The target is the endodeoxyribonuclease RusA from Caldicellulosiruptor, a member of a family of enzymes that resolve Holliday junctions. The site is a helix and an adjacent exposed strand edge, approached by a 68-residue minibinder. All structures and binding outcomes here come from computation, and none has been measured.

Target sequence: MAYFKIEIQTKPVPKARPRLGANGRMYTPKETREFEELIGWTTRSVVRKPIEKPVKVNIDVYSKTRADFDNIAKAILDGLSGVAFIDDRQVVDLRIRKLTPVNCEKIVISIREARSVLKCKTSD

Starting binder: SEEEEFILKVLKSFIKIAKKAREKEDGEITFSQEQVEALKEIFKLAKSDEYSEEIKKLIKEILKFLFQ

Predicted starting complex, target first:
């Protein structure tokens, strides 16, 4: 049964909406892409191939950031897609918490195969 | 070049960390602030025109090692 845990000592970056103009425009798609790439590459260090079964994902975000927490979660999950699992529809149990950092901002991600998604009659 | 040597040193360090994590039965790894900043610098260099092909090859080697 697969189980992975990754601690990445970095500040979270929320998922940004693309705002691409020809010239000087306030946007952060580059920062979002770089953060998602960081999540993906660090995850590849412990994940040999994407899990194809349903998964349980726990994410602890140690930060005092004022960024919208669901956008942070979206960026992390997008960074994991195609790396830890094929598609975010495989995530059947998700817990994400924002915590006060002690020494540094960090993101702790643990992923495991879900044992059972749904309880059925005992015959199947 | 010195820049290429720095990139190679950081990538080799990253591969070494990844190898240790894969050898552990629990699959746990920590990336320190310094390692994260080094990775960010490598990604910036990977997107530059000066080193794009060699850096892409190194990234492929990391993927091959980690992903099989």
């Amino acid at each position: 049964m697969a189980y992975f845990k990754i601690e990445i000592q970095t500040k979270p970056v929320p998922k940004a909406r693309p705002r691409l103009g020809a010239n000087g425009r306030m946007y952060t798609p580059k920062e979002t892409r770089e953060f998602e790439e960081l999540i993906g590459w660090t995850t590849r260090s412990v994940v040999r191939k994407p899990i194809e079964k349903p998964v349980k994902v726990n994410i602890d975000v140690y930060s005092k950031t004022r960024a919208d927490f669901d956008n942070i979660a979206k960026a992390i999950l997008d960074g994991l897609s195609g790396v830890a699992f094929i598609d975010d529809r495989q995530v059947v149990d998700l817990r994400i918490r924002k915590l006060t950092p002690v020494n540094c901002e960090k993101i702790v991600i643990s992923i495991r195969e879900a044992r059972s998604v749904l309880k059925c009659k005992t015959s199947d | 070049s010195e820049e290429e040597e720095f990139i190679l040193k950081v990538l080799k360090s990253f591969i070494k960390i990844a190898k240790k994590a894969r050898e552990k039965e629990d699959g746990e790894i920590t990336f320190s602030q310094e390692q994260v900043e080094a990775l960010k610098e490598i990604f910036k260099l990977a997107k530059s025109d000066e080193y794009s092909e060699e850096i892409k090859k190194l990234i492929k080697e990391i993927l091959k090692f980690l992903f099989q």

In the starting model, the binder's strand (I29 to F31) pairs with the target backbone at K5, E7 and Q9. The binder's second and third helices lie against the target helix that carries E37, L38, W41, R44 and S45. Each mutant is built on the reference, the best design so far, and compared with it.

## Mutant 1: F67→L

F67→L scores below the reference. F67, in the binder's third helix, only grazes target R44 and R48, yet with leucine the complex can no longer be modelled with confidence. A large ring may matter more here than those faint contacts suggest.

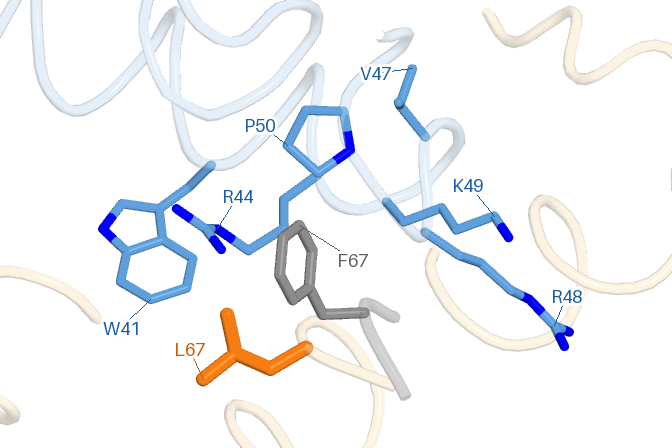
F67→L near target W41, R44 and R48, with the old side chain gray, the new one orange and target residues blue. The close-ups each come from a single predicted structure, whose polar contacts are dashed; the text counts only contacts that most of the models share.

## Mutant 2: I29→Y

Computed binding goes down with I29→Y. This strand residue makes backbone hydrogen bonds to target K5 and E7 while its side chain rests on I6 and V46. The mutant has no reliable placement, possibly because tyrosine is too bulky to let the strands pair.

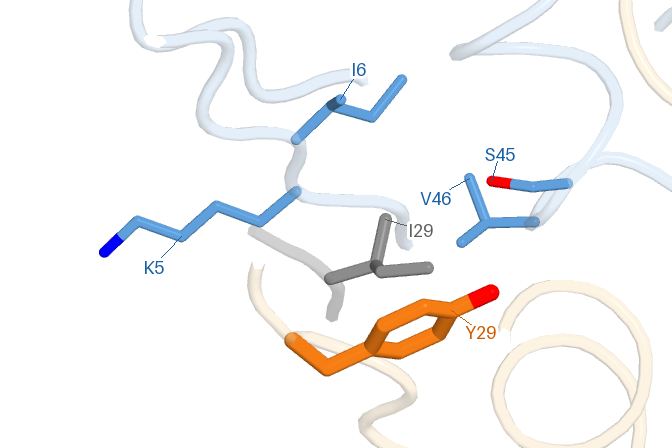
I29→Y overlaid on the earlier pose, with target K5, I6, S45 and V46.

## Mutant 3: K40→A

K40→A ranks lower. The lysine, in the binder's second helix, makes only marginal contact with target T10 and L38, but without it the binding mode becomes uncertain. Such slight contacts do not explain the loss.

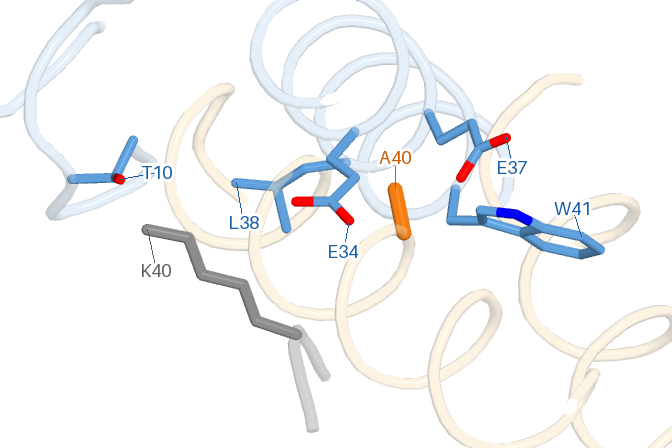
K40→A overlaid on the earlier pose, with target T10, E37, L38 and W41.

## Mutant 4: L39→Y

L39→Y scores level with the reference and is not kept. Leucine in the second helix sits against target L38, whereas tyrosine gives up that contact and just brushes W41. The position appears to tolerate a ring without profiting from it.

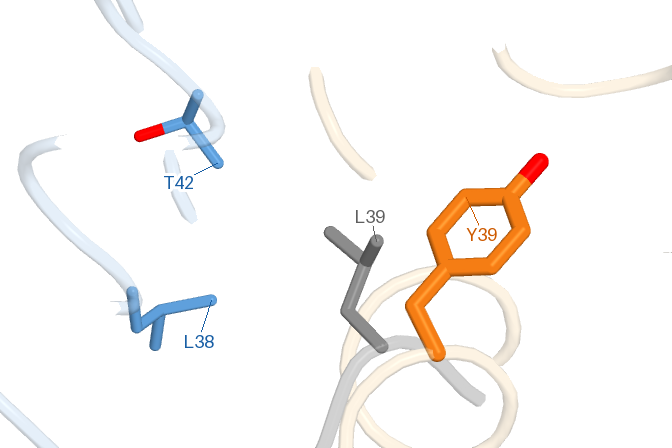
L39→Y beside target L38 and T42.

## Mutant 5: F43→Q

With F43→Q, computed binding is essentially unchanged. This second-helix position trades packing against target W41 for a hydrogen bond to E37. Binder V36 also gains contact with target T10, and binder L39 with W41. The gains and the loss may cancel, and phenylalanine stays.

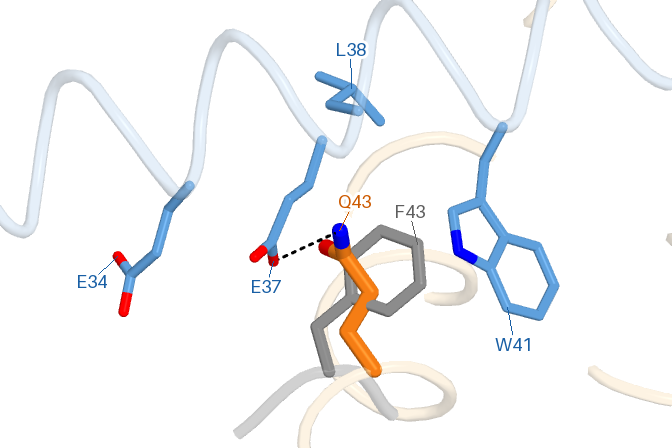
F43→Q among target E37, L38 and W41.

## Mutant 6: V36→L

V36→L underperforms in silico. Valine in the second helix lies against target L38, and the leucine mutant yields no dependable complex. The space between the helices may be too tight for a longer side chain.

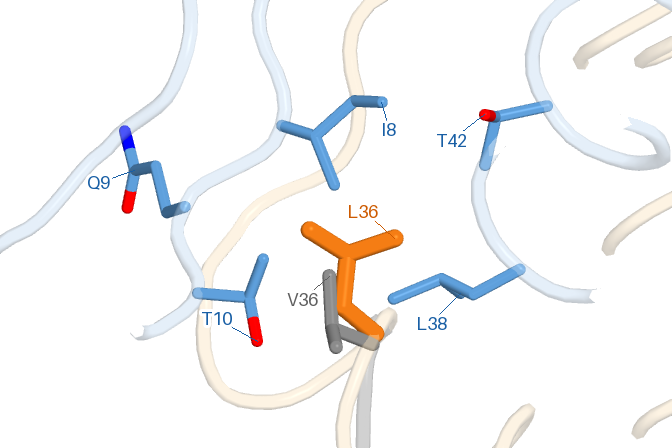
V36→L overlaid on the earlier pose, with target T10, L38 and T42.

## Mutant 7: F67→Y

F67→Y scores above the reference and replaces it. Where phenylalanine merely skimmed target R44 and R48, tyrosine packs against W41 and hydrogen-bonds to it. Together with the leucine result, this suggests that the position suits an aromatic ring, with the hydroxyl adding a polar anchor.

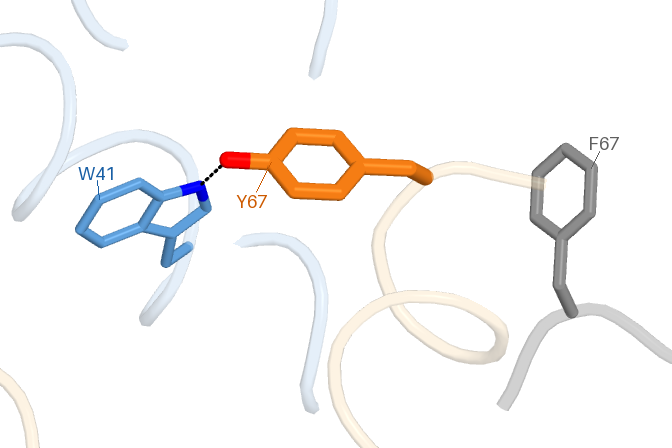
F67→Y beside target W41, with the old binder overlaid on the new pose.

## Mutant 8: Q68→R

Q68→R ranks alongside the reference and is set aside. The binder's terminal glutamine hardly reaches target R48, and arginine places a second positive charge near it. The expected repulsion has no evident cost, perhaps because a chain end can move freely.

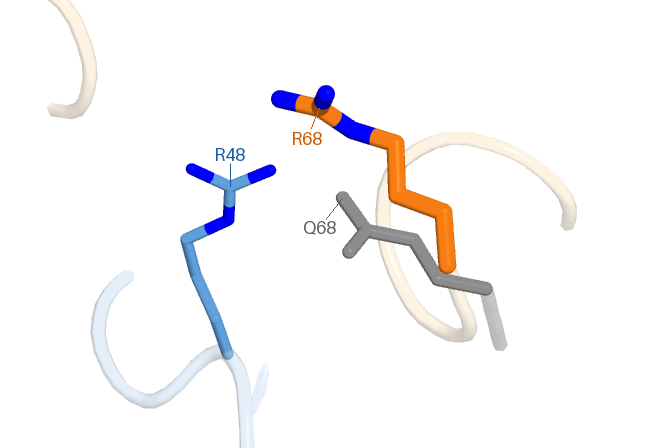
Q68→R near target R48, with the old binder overlaid on the new pose.

## Mutant 9: E28→T

Computed binding holds steady with E28→T, which is not retained. Threonine keeps this strand position's contact with target K5 and adds I6, while binder F43 gains contact with target E37. However, binder G27 loses its backbone hydrogen bond to K5, and binder I29 its packing against I6. The contacts seem to be rearranged without net benefit.

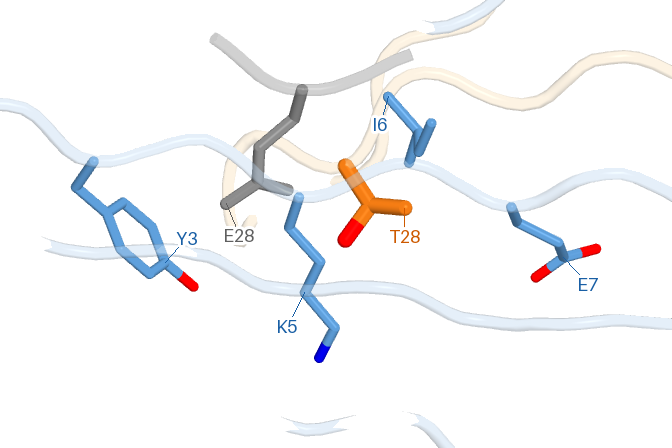
E28→T along target Y3, K5, I6 and E7.

## Mutant 10: F43→M

F43→M performs on a par with the reference in silico. Methionine spreads over target E37 and L38 as well as W41. Binder L39 and L66 gain packing against target W41 and S45 respectively, but binder Y67 loses its packing against W41. Broader contact here brings no predicted advantage, so F43 remains.

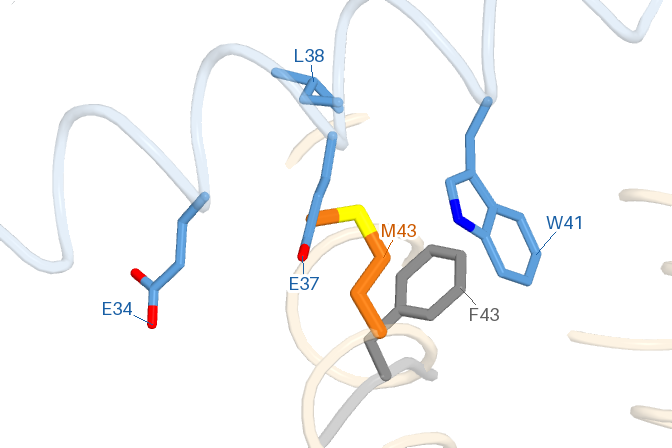
F43→M among target E37, L38 and W41.

## Mutant 11: F43→R

F43→R ranks far higher and becomes the reference, with Y67 carried along. Arginine lies against target W41, as phenylalanine did, and also forms a salt bridge with E37. Elsewhere, binder R22 gains a hydrogen bond to the target R44 backbone, binder K40 gains one to T10, and binder D26 meets target Y3.

Glutamine offered a neutral hydrogen bond and methionine offered packing, and neither helped. Arginine probably stands out because it combines a long stem for the tryptophan with a charge complementary to the glutamate.

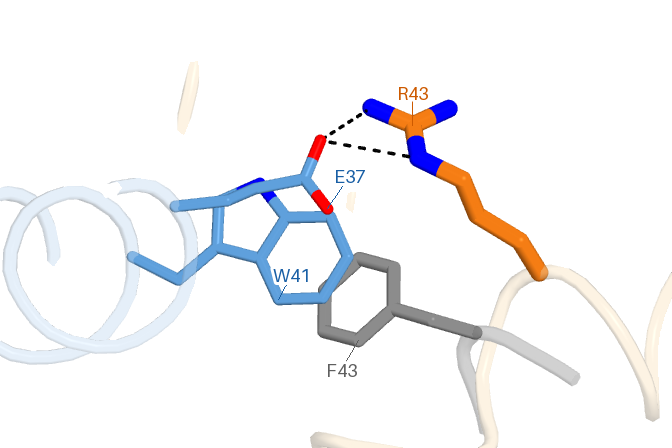
F43→R with target E37 and W41.

## Mutant 12: I42→L

Computed binding falls sharply with I42→L. Both isomers touch target W41 from the second helix, but the surroundings change. Binder F14 gains contact with target S45, while binder D26, K40 and L63 lose their interactions with target Y3, T10 and W41 respectively. The altered branching may shift how the binder's helices sit on the target.

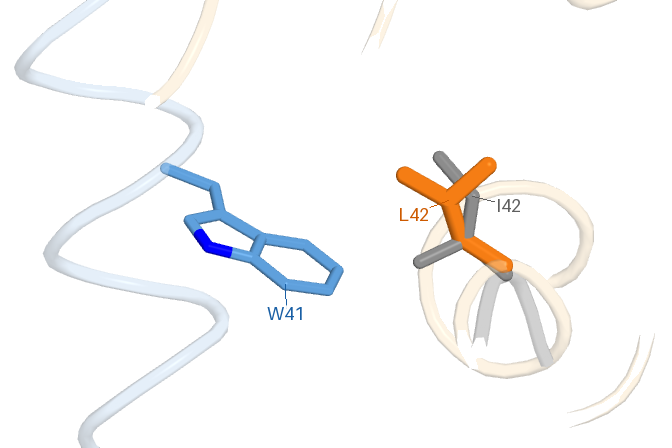
I42→L beside target W41.

## Mutant 13: E28→V

E28→V scores far below the reference. Valine still contacts target K5, and binder T30 and F31 gain packing against target Q9 and I8, but binder D26 loses target Y3. Losing the negative charge is an incomplete explanation, since threonine was tolerated in an earlier reference. The position may prefer a polar side chain, though the contacts do not account for so large a drop.

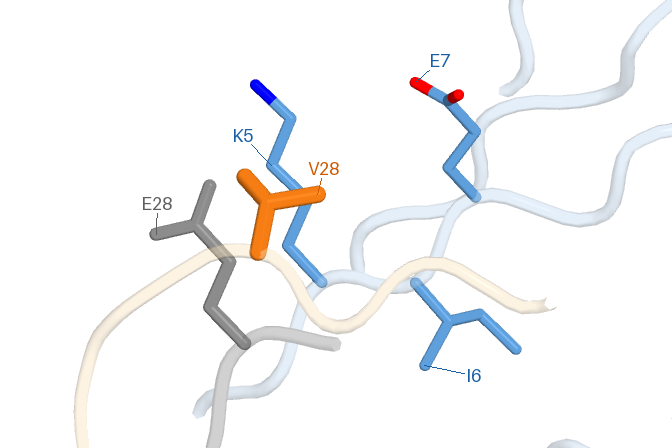
E28→V along target K5, I6 and E7.

## Mutant 14: Y67→L

Y67→L underperforms by a wide margin in silico. It removes the tyrosine that hydrogen-bonds to target W41 and lies against W41 and R44, and no trustworthy pose remains. Leucine is thus disfavored here in both backgrounds, which supports a need for the ring even with binder R43 present.

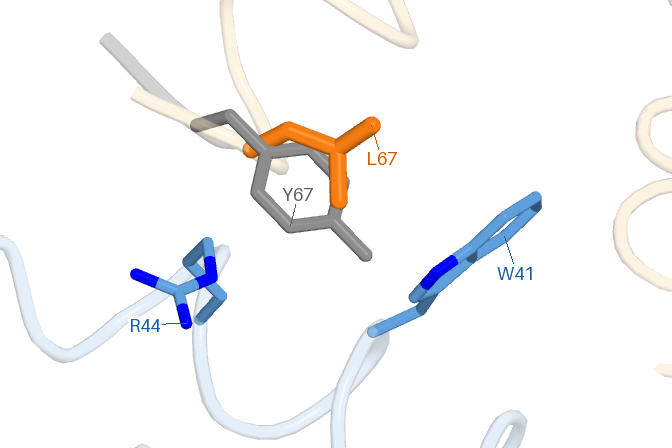
Y67→L with target W41 and R44.

## Mutant 15: I42→Y

I42→Y ranks far lower. Isoleucine nestles against target W41, whereas the tyrosine mutant cannot be positioned with confidence. Since both an isomer and a larger ring fare badly, the fit probably depends on isoleucine's particular shape.

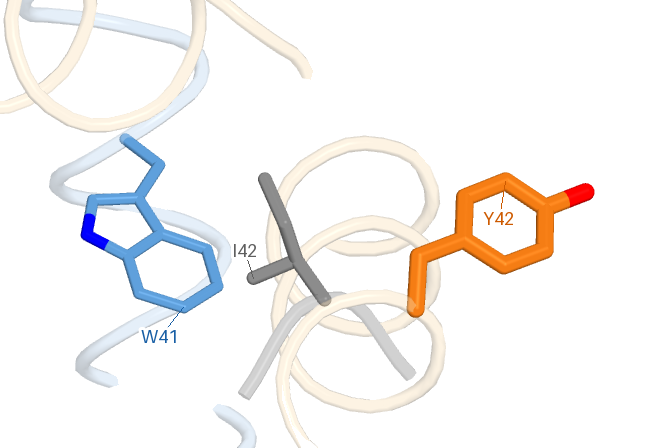
I42→Y overlaid on the earlier pose, with target W41.

## Mutant 16: G27→P

G27→P outperforms the reference in silico and is carried forward. Glycine, in the loop before the binder's strand, makes backbone hydrogen bonds to target Y3 and K5. Proline, which lacks an amide hydrogen, keeps the bond to K5 but not the one to Y3, and its ring packs against target F4 and V46. Binder E28 now hydrogen-bonds to Y3. The gain plausibly comes from covering this hydrophobic patch and stiffening the loop.

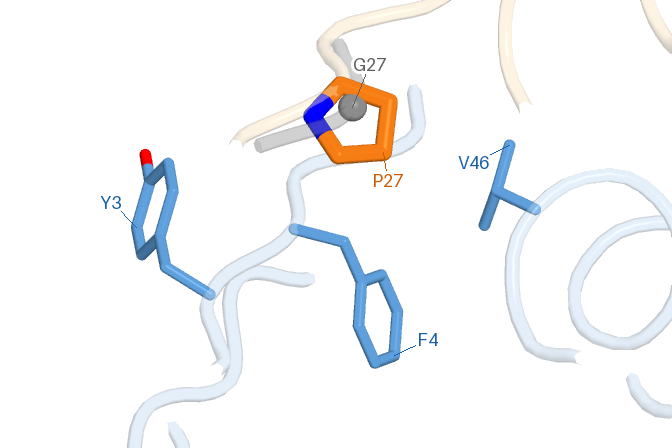
G27→P with target Y3, F4 and V46.

## Mutant 17: A18→M

With A18→M, computed binding goes down. Alanine in the binder's first helix already touches target S45, and methionine finds no additional partner. The extra bulk may crowd a close approach, although the contacts show no clear cause.

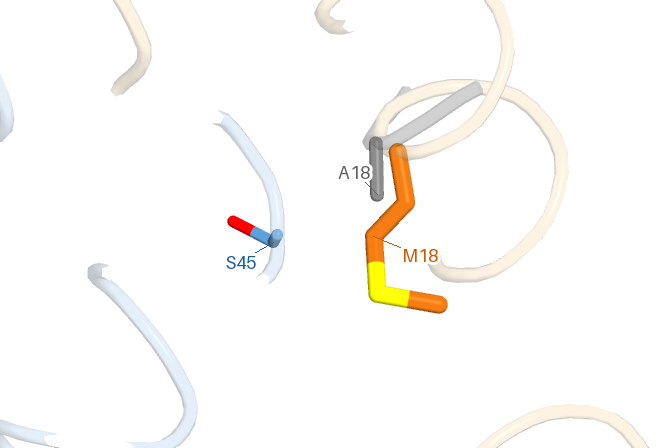
A18→M beside target S45.

## Final design

The best design is mutant 16, which carries G27→P/F43→R/F67→Y. It ranks far higher than the starting binder, and its interface is predicted with confidence.

Final binder: SEEEEFILKVLKSFIKIAKKAREKEDPEITFSQEQVEALKEIRKLAKSDEYSEEIKKLIKEILKFLYQ

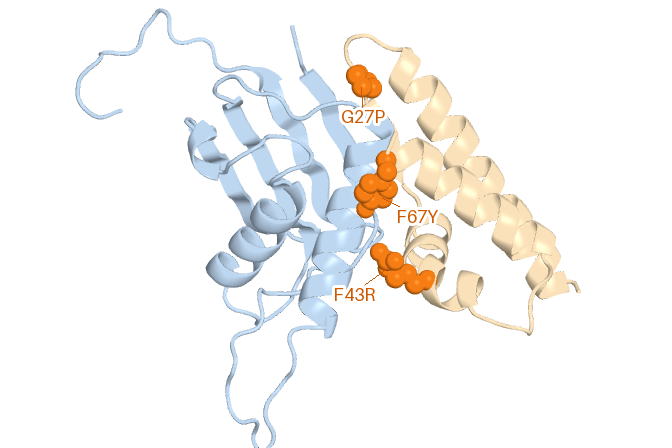
The final complex, with the target pale blue, the binder pale orange and the side chains that differ from the start as orange spheres.

## What the predictions favor

The predictions favor a binder that pairs with the target's strand edge and surrounds W41 on the neighboring helix. Along the strand, the backbone of binder positions 27, 29 and 31 hydrogen-bonds to target K5, E7 and Q9. Proline at 27 covers target F4 and V46, while binder I29 and F31 pack against target I6. A polar residue appears preferable at 28.

At the target helix, the favored binder has arginine at 43 to reach both E37 and W41, and tyrosine at 67 to pack against and hydrogen-bond to W41. Isoleucine at 42 completes this cluster with binder L63 and L66. Lysine is worth keeping at 40, where it bonds to target T10 in the final model.

The changes to avoid are added bulk at binder positions 18, 29, 36 and 42, leucine at 42 or 67, valine at 28 and alanine at 40. Positions 39 and 68 each tolerate the substitution tried, with no predicted gain.